Scientist: The target is nitroreductase from Pseudoclavibacter: MSEQQTVDAGARRVPTSEPVIDLIAGRWSPRAFSDATVSDATLAAGLEAARLAPSAYNSQPWRFIVGRRGGHVFDRILAHLIPFNQGWARDAAALVLNVAVIEADGRKAPLALYDLGLAVQSLVLQLQASDVASHQISGIDPDALDSEFGLGAGELAGLHAVTVTVIGVPGDPAQLDAGTRERETAPRERLPLDELVLLAD

The starting nanobody, numbered sequentially along its chain, is: QVQLVESGGGLVQAGGSLRLSCAASGSIFIINVMGWYRQAPGKQRELVAAITSGGETNYADSVKGRFTISRDNAKNTVYLQMNSLKPGDTAVYYCNLAQRLLRKLLQYWGQGTQVTVSS

Predicted complex (target, then binder):
């Protein structure tokens, strides 16, 4: 299966001023996905990597709802993305709804969203090791997703939908609108390191 | 709170052009999506075009190649250039802004501007 119509992962690398491991340097967020599936084992390994992430007081304030293309959970997640994101995310191999435990036992977890980000990035990097790409989206309706899956009620009290991880094998950018296609293939940019480090010894 | 004010609608002959504008004011975050939806009588509201604050675009199939969405982030204004208008483009056009505040999706709608395309 030729990948002549997919974006070369090497071509998406950002120039670095310091040595960086290949998984991090090569990771990017496509919007175009092929129709290739992602194996159960690959998804499970990604979720296992998320499970091992650090958290405040080892509170592990993350939960995941996993939908695979063709399944009912996938369709239920997709229905509550904003229309802009529905247009391209429908082609993904999987959608993972990232859920935070924002309150437990009557106490708020103020670092839950930060900790969720650590787990999601571990998921992302593990998938990248199997040449599976992902795209984080905030353009969803969290209240509708909470209602859809019963989050915030009963045994799921204190749980709240936060973001969706769109998962798939990169596809041909030609399937995207022209403006989005141009951005998908343009060189990626990052702020220089000296702008990010505000103070150092 | 965000307010959206649309302008530029009107009556135009088939094949003509119109440019819609929508100025947003209020608490507008760095990351948002602005766009245009339309609703014809008896029909459901449908997405026409949307553009992210980063410049990524999405168009309905029915308007691709004829409509162009753009935005001026400094003015928080989105534009819809509508060329080669057809009678089927007749609708009320609504401006939309969507943005996230941590755990919530915040959406705002304009009051709508009528576009009528005569044959």
């Amino acid at each position: 299966m030729s990948e002549q119509q997919t974006v070369d992962a090497g071509a998406r690398r950002v120039p670095t001023s310091e040595p960086v491991i290949d998984l991090i340097a090569g990771r990017w967020s496509p919007r175009a996905f092929s129709d290739a599936t992602v194996s159960d084992a690959t998804l499970a390994a990604g979720l296992e990597a998320a499970r091992l992430a650090p958290s405040a007081y080892n509170s592990q304030p993350w939960r995941f709802i996993v939908g695979r293309r063709g399944g009912h959970v996938f369709d239920r997640i997709l229905a509550h993305l904003i229309p802009f994101n529905q247009g391209w995310a429908r082609d993904a191999a999987a959608l993972v709804l990232n859920v935070a435990v924002i309150e437990a036992d009557g106490r708020k977890a103020p670092l839950a969203l930060y900790d969720l980000g650590l787990a999601v990035q571990s998921l992302v990097l593990q998938l990248q090791a199997s040449d599976v790409a992902s795209h984080q989206i905030s353009g969803i309706d969290p209240d509708a997703l909470d209602s859809e899956f019963g989050l915030g009620a009963g045994e799921l009290a204190g749980l709240h939908a936060v973001t969706v991880t769109v998962i798939g094998v990169p596809g041909d950018p030609a399937q995207l609108d022209a403006g989005t296609r141009e951005r998908e293939t343009a060189p990626r940019e990052r702020l220089p390191l000296d702008e990010l480090v505000l103070l150092a010894d | 709170q965000v307010q959206l004010v649309e302008s530029g609608g009107g009556l135009v002959q088939a094949g003509g052009s119109l440019r819609l504008s929508c100025a947003a004011s209020g608490s507008i975050f760095i990351i948002n999506v602005m766009g245009w939806y339309r609703q014809a009588p008896g029909k459901q509201r449908e997405l026409v075009a949307a553009i992210t604050s980063g410049g990524e675009t999405n168009y309905a199939d029915s308007v691709k190649g004829r409509f162009t969405i753009s935005r001026d982030n400094a003015k928080n204004t989105v534009y819809l250039q509508m060329n080669s208008l057809k009678p089927g483009d007749t609708a009320v056009y609504y401006c939309n802004l969507a943005q996230r505040l941590l755990r919530k999706l915040l959406q705002y709608w304009g009051q709508g501007t009528q576009v009528t395309v005569s044959s």

Colleague: All structures and binding changes here are computed predictions, not observations.

Scientist: The first trial combines E56D and Y59V in the binder's CDR2. E56 forms a salt bridge with target R31 and touches R183, while Y59 rests against target D177, hydrogen-bonding through its backbone. Would binding be unaffected?

Colleague: No, predicted binding rises, making this the best design so far. D56 pairs with both target arginines, and V59 keeps the D177 contacts. The shorter acid may fit better, though neither substitution is tested alone.

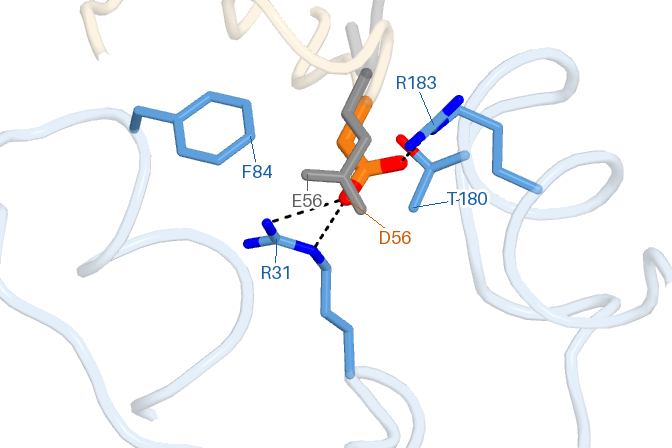
E56D near target R31 and R183, with the old side chain gray, the new one orange and target residues blue. These views use one predicted model apiece and draw its polar contacts as dashes; a bond that most other predictions lack is treated as absent in the text.

Scientist: In CDR3, L105 lies against target loop residues I82 and D141. What is the verdict on L105P: tighter, looser or the same?

Colleague: Far looser, by prediction, and no reliable binding arrangement emerges. Proline may restrict the backbone while removing leucine's hydrophobic reach. L105 stays.

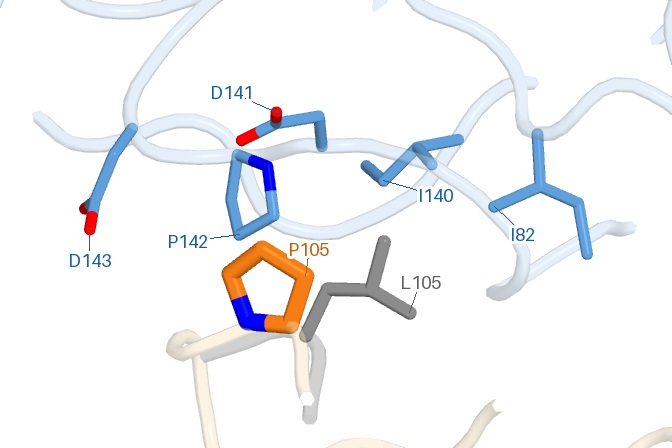
L105P near target I82 and D141.

Scientist: Is T57K with L105Y an upgrade or a downgrade? Binder T57 hydrogen-bonds to target T180, and L105 has those same loop contacts.

Colleague: A large predicted downgrade, so both are dropped. The complex is too uncertain to interpret. Lysine lacks threonine's hydroxyl and tyrosine is bulkier than leucine, so either could be responsible.

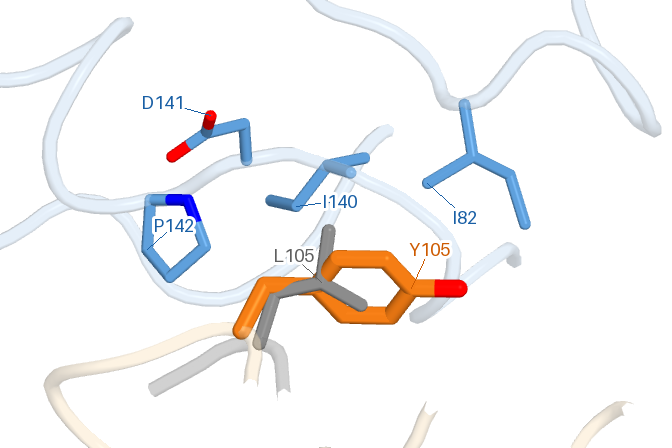
L105Y near target I82, I140 and D141.

Scientist: Binder A50 in CDR2 touches target F84, and V59 meets D177. What would you anticipate from A50Y with V59S?

Colleague: A steep decline in computed binding, with no dependable placement, so neither is kept. Tyrosine might crowd F84, but serine's part cannot be separated out.

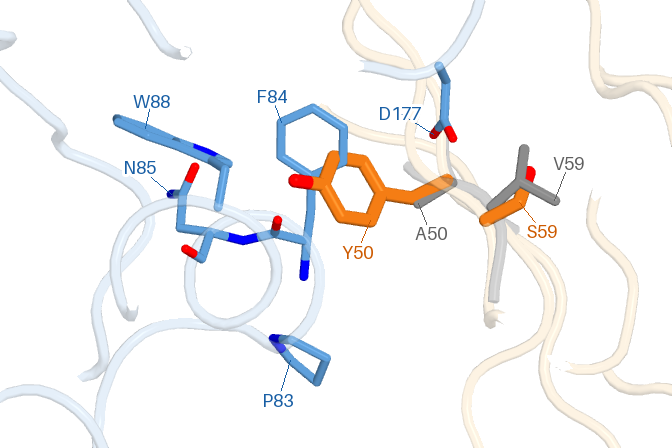
V59S and A50Y laid onto the earlier design's pose, near target F84 and D177.

Scientist: How would you describe the impact of V59R, replacing the valine beside target D177?

Colleague: Positive, the predictions suggest, and it joins the best design so far. Arginine keeps the contacts and adds a salt bridge to D177, so complementary charge probably helps. Binder T57 also gains a hydrogen bond to target G179's backbone.

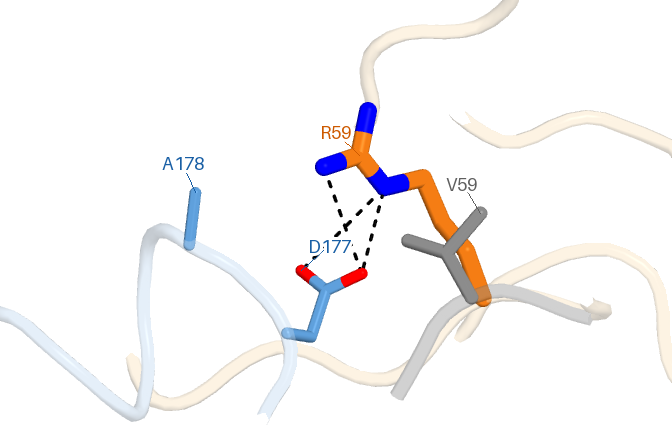
V59R near target D177 and A178.

Scientist: Binder D56 pairs with target R31 and R183, while R103 in CDR3 leans on target H160. Is the effect of D56N with R103P positive, negative or null?

Colleague: Negative for predicted affinity, so both are discarded. N56 hydrogen-bonds to R31 but loses the salt bridges. P103 only grazes target P142, and binder R100 loses its contact there. Either lost charge pairing or an altered CDR3 could explain it.

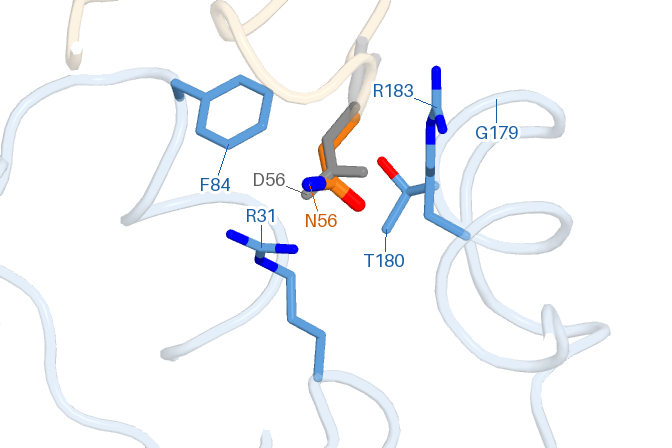
D56N near target R31, T180 and R183.

Scientist: Binder A50 touches target F84, and R59 pairs with D177. Would A50I with R59Q leave binding unaffected?

Colleague: No, modelled binding drops sharply, and the nanobody has no trustworthy position. Isoleucine adds bulk by F84 and glutamine removes the charge facing D177; either might hurt. Neither carries forward.

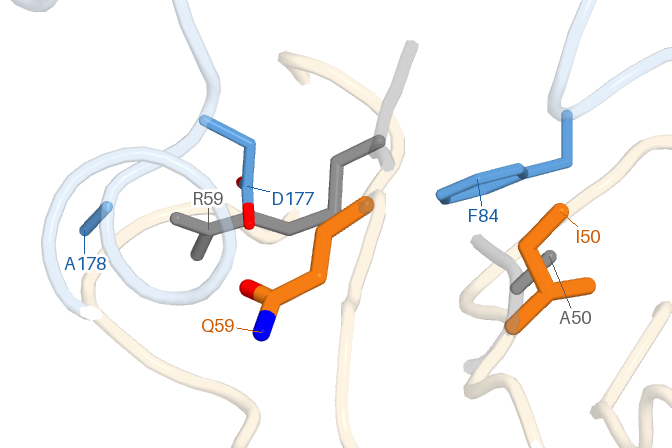
R59Q and A50I near target F84 and D177.

Scientist: G55 in CDR2 just brushes target R183. Is G55F tighter, looser or the same?

Colleague: About the same in predicted binding, so G55 stays. The ring only skims target G179 and R183, apparently adding little useful contact.

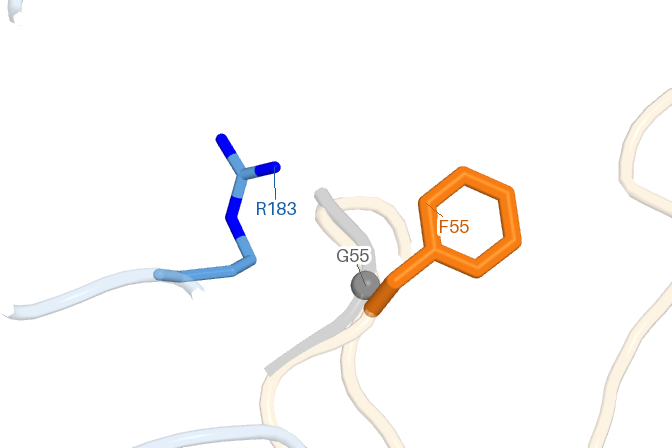
G55F near target R183.

Scientist: Is A50G, removing the methyl group that touches target F84, an upgrade or a downgrade?

Colleague: A predicted upgrade, and the new best design so far. G50 hardly reaches F84, and binder T57 loses its bond to target G179. The contacts don't explain the gain, though F84 may benefit from extra room.

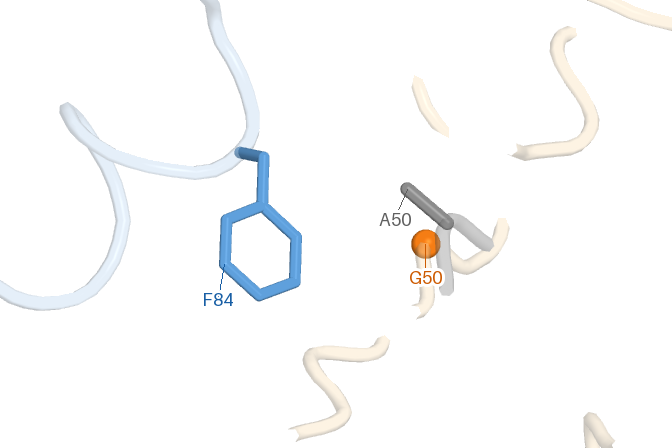
A50G beside target F84.

Scientist: What would you anticipate from G50S, where the glycine now has only glancing contact with target F84?

Colleague: A large decline in expected binding, so G50 remains. Serine presses against F84, and binder N58 loses its hydrogen bond to F84's backbone. Even a small polar side chain seems to disturb how that residue sits.

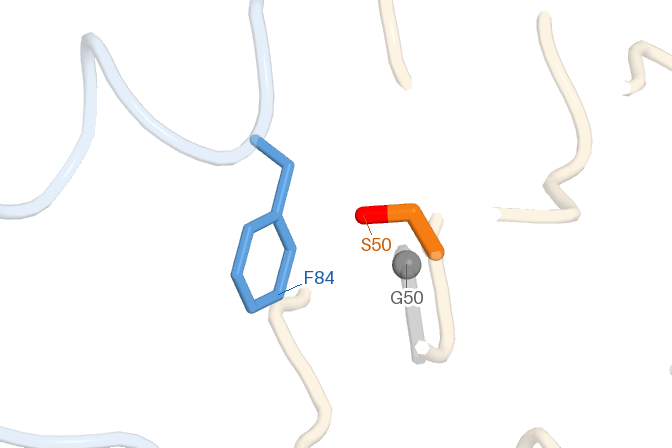
G50S beside target F84.

Scientist: Binder N58 both touches target F84 and bonds to its backbone, while R59 pairs with D177. What is the impact of N58K with R59Y?

Colleague: Strongly negative, by prediction, with no credible complex, so both are dropped. Tyrosine cannot form the salt bridge, but the starting design accommodates it at 59, which casts some suspicion on the lysine.

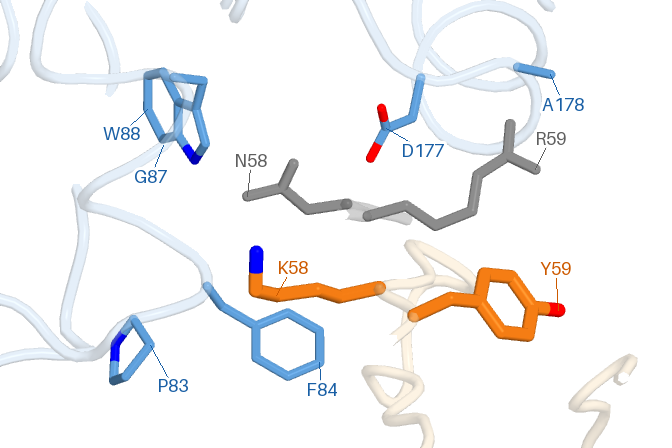
N58K and R59Y near target F84, G87 and D177.

Scientist: And N58K alone, replacing that asparagine against target F84: positive, negative or null?

Colleague: Heavily negative for computed affinity, so N58 stays. K58 touches target F84 and G87, and its backbone bonds to D177. However, the hydrogen bond to F84 disappears, and binder R59 no longer rests snugly against D177. Asparagine's short amide probably provides a fit that lysine cannot.

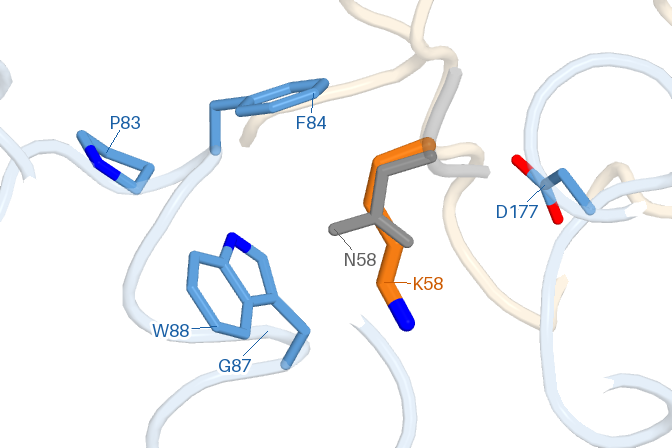
N58K near target F84, G87 and D177.

Scientist: In CDR3, R100 bonds to the backbones of target S138 and V162 and touches P142. N58 still holds target F84. Would N58E with R100P leave binding unaffected?

Colleague: No, predicted binding falls a long way, and neither is retained. The placement is too uncertain to read contacts. Glutamate cannot donate asparagine's hydrogen bond, and proline could distort CDR3, but their effects are entangled.

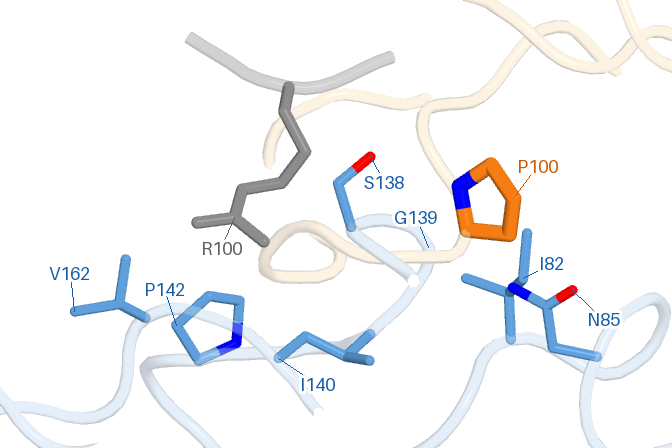
R100P laid onto the earlier design's pose, near target S138, P142 and V162.

Scientist: What is the verdict on G55F with R100S? Binder G55 grazes target R183, and R100 has those contacts with S138, P142 and V162.

Colleague: Tighter, by prediction, and both enter the best design so far. F55 remains at the fringe, while S100 touches S138 without arginine's hydrogen bonds. Binder T57 regains its bond to target G179, and binder R103 trades a bond to target H160 for contact with L113. G55F makes little difference in the earlier design, hinting that serine lets the loops settle differently, but R100S is never tested alone.

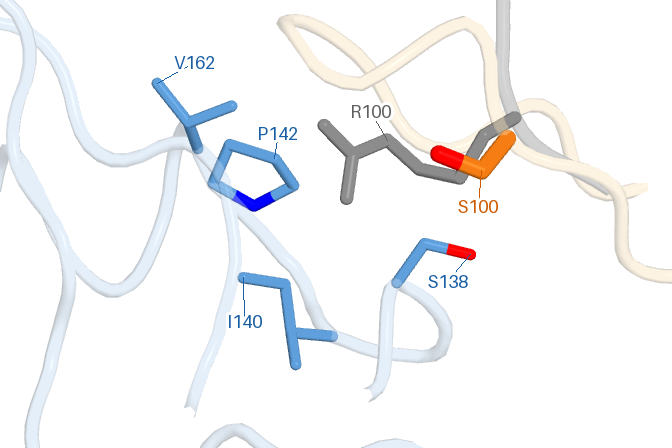
R100S near target S138, P142 and V162.

Scientist: Binder F55 skims target G179, T180 and R183. L102 in CDR3 lightly touches target S138, P142 and the strand from A161 to T163. Is F55Y with L102I an upgrade or a downgrade?

Colleague: A predicted downgrade, so neither is kept. Both new residues still make only faint contact, while binder D56 loses its close fit against target R183, and T57 against G179. CDR2 may shift, though which substitution causes that is unclear.

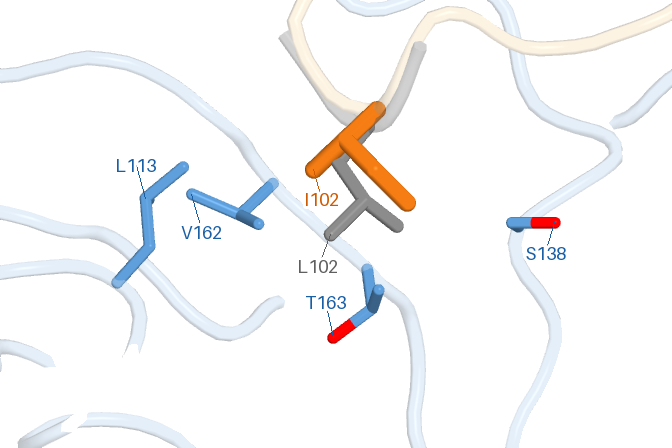
L102I near target L113, S138, V162 and T163.

Scientist: Which design is best overall?

Colleague: The one carrying A50G, G55F, E56D, Y59R and R100S. It is predicted to bind far better than the start, with a confidently modelled interface: QVQLVESGGGLVQAGGSLRLSCAASGSIFIINVMGWYRQAPGKQRELVAGITSGFDTNRADSVKGRFTISRDNAKNTVYLQMNSLKPGDTAVYYCNLAQSLLRKLLQYWGQGTQVTVSS

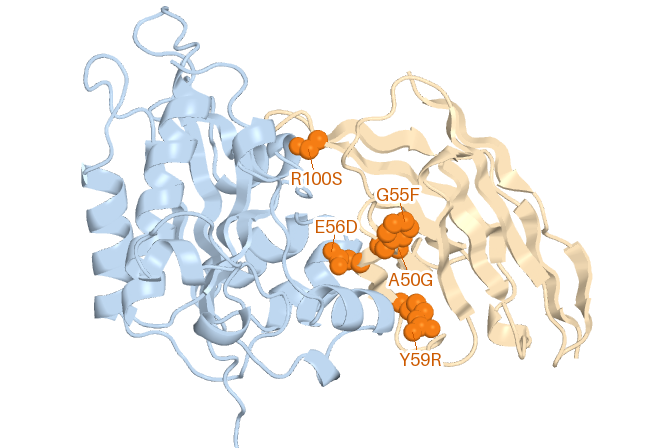
The final complex, with the target pale blue, the binder pale orange and side chains differing from the start as orange spheres.

Scientist: What does this target want from a binder?

Colleague: The predictions favor a close fit around target I82, P83 and F84, supplied by binder V33, framework residues Y37 and L47, and T52. Beside F84, they prefer glycine at binder position 50 and asparagine at 58 to bond with the target backbone.

They also favor complementary charges: binder D56 by target R31 and R183, R59 by D177, and K104, never varied, by D143. Binder T57 supplies hydrogen bonds around target D177 to T180, and L105 offers an aliphatic side chain to I82 and I140. A small serine suits position 100, at least alongside F55.

The predictions argue most clearly against serine at 50, lysine at 58 and proline at 105. Bulky residues at 50 and other CDR3 prolines also look unfavorable, though they appear only alongside other substitutions.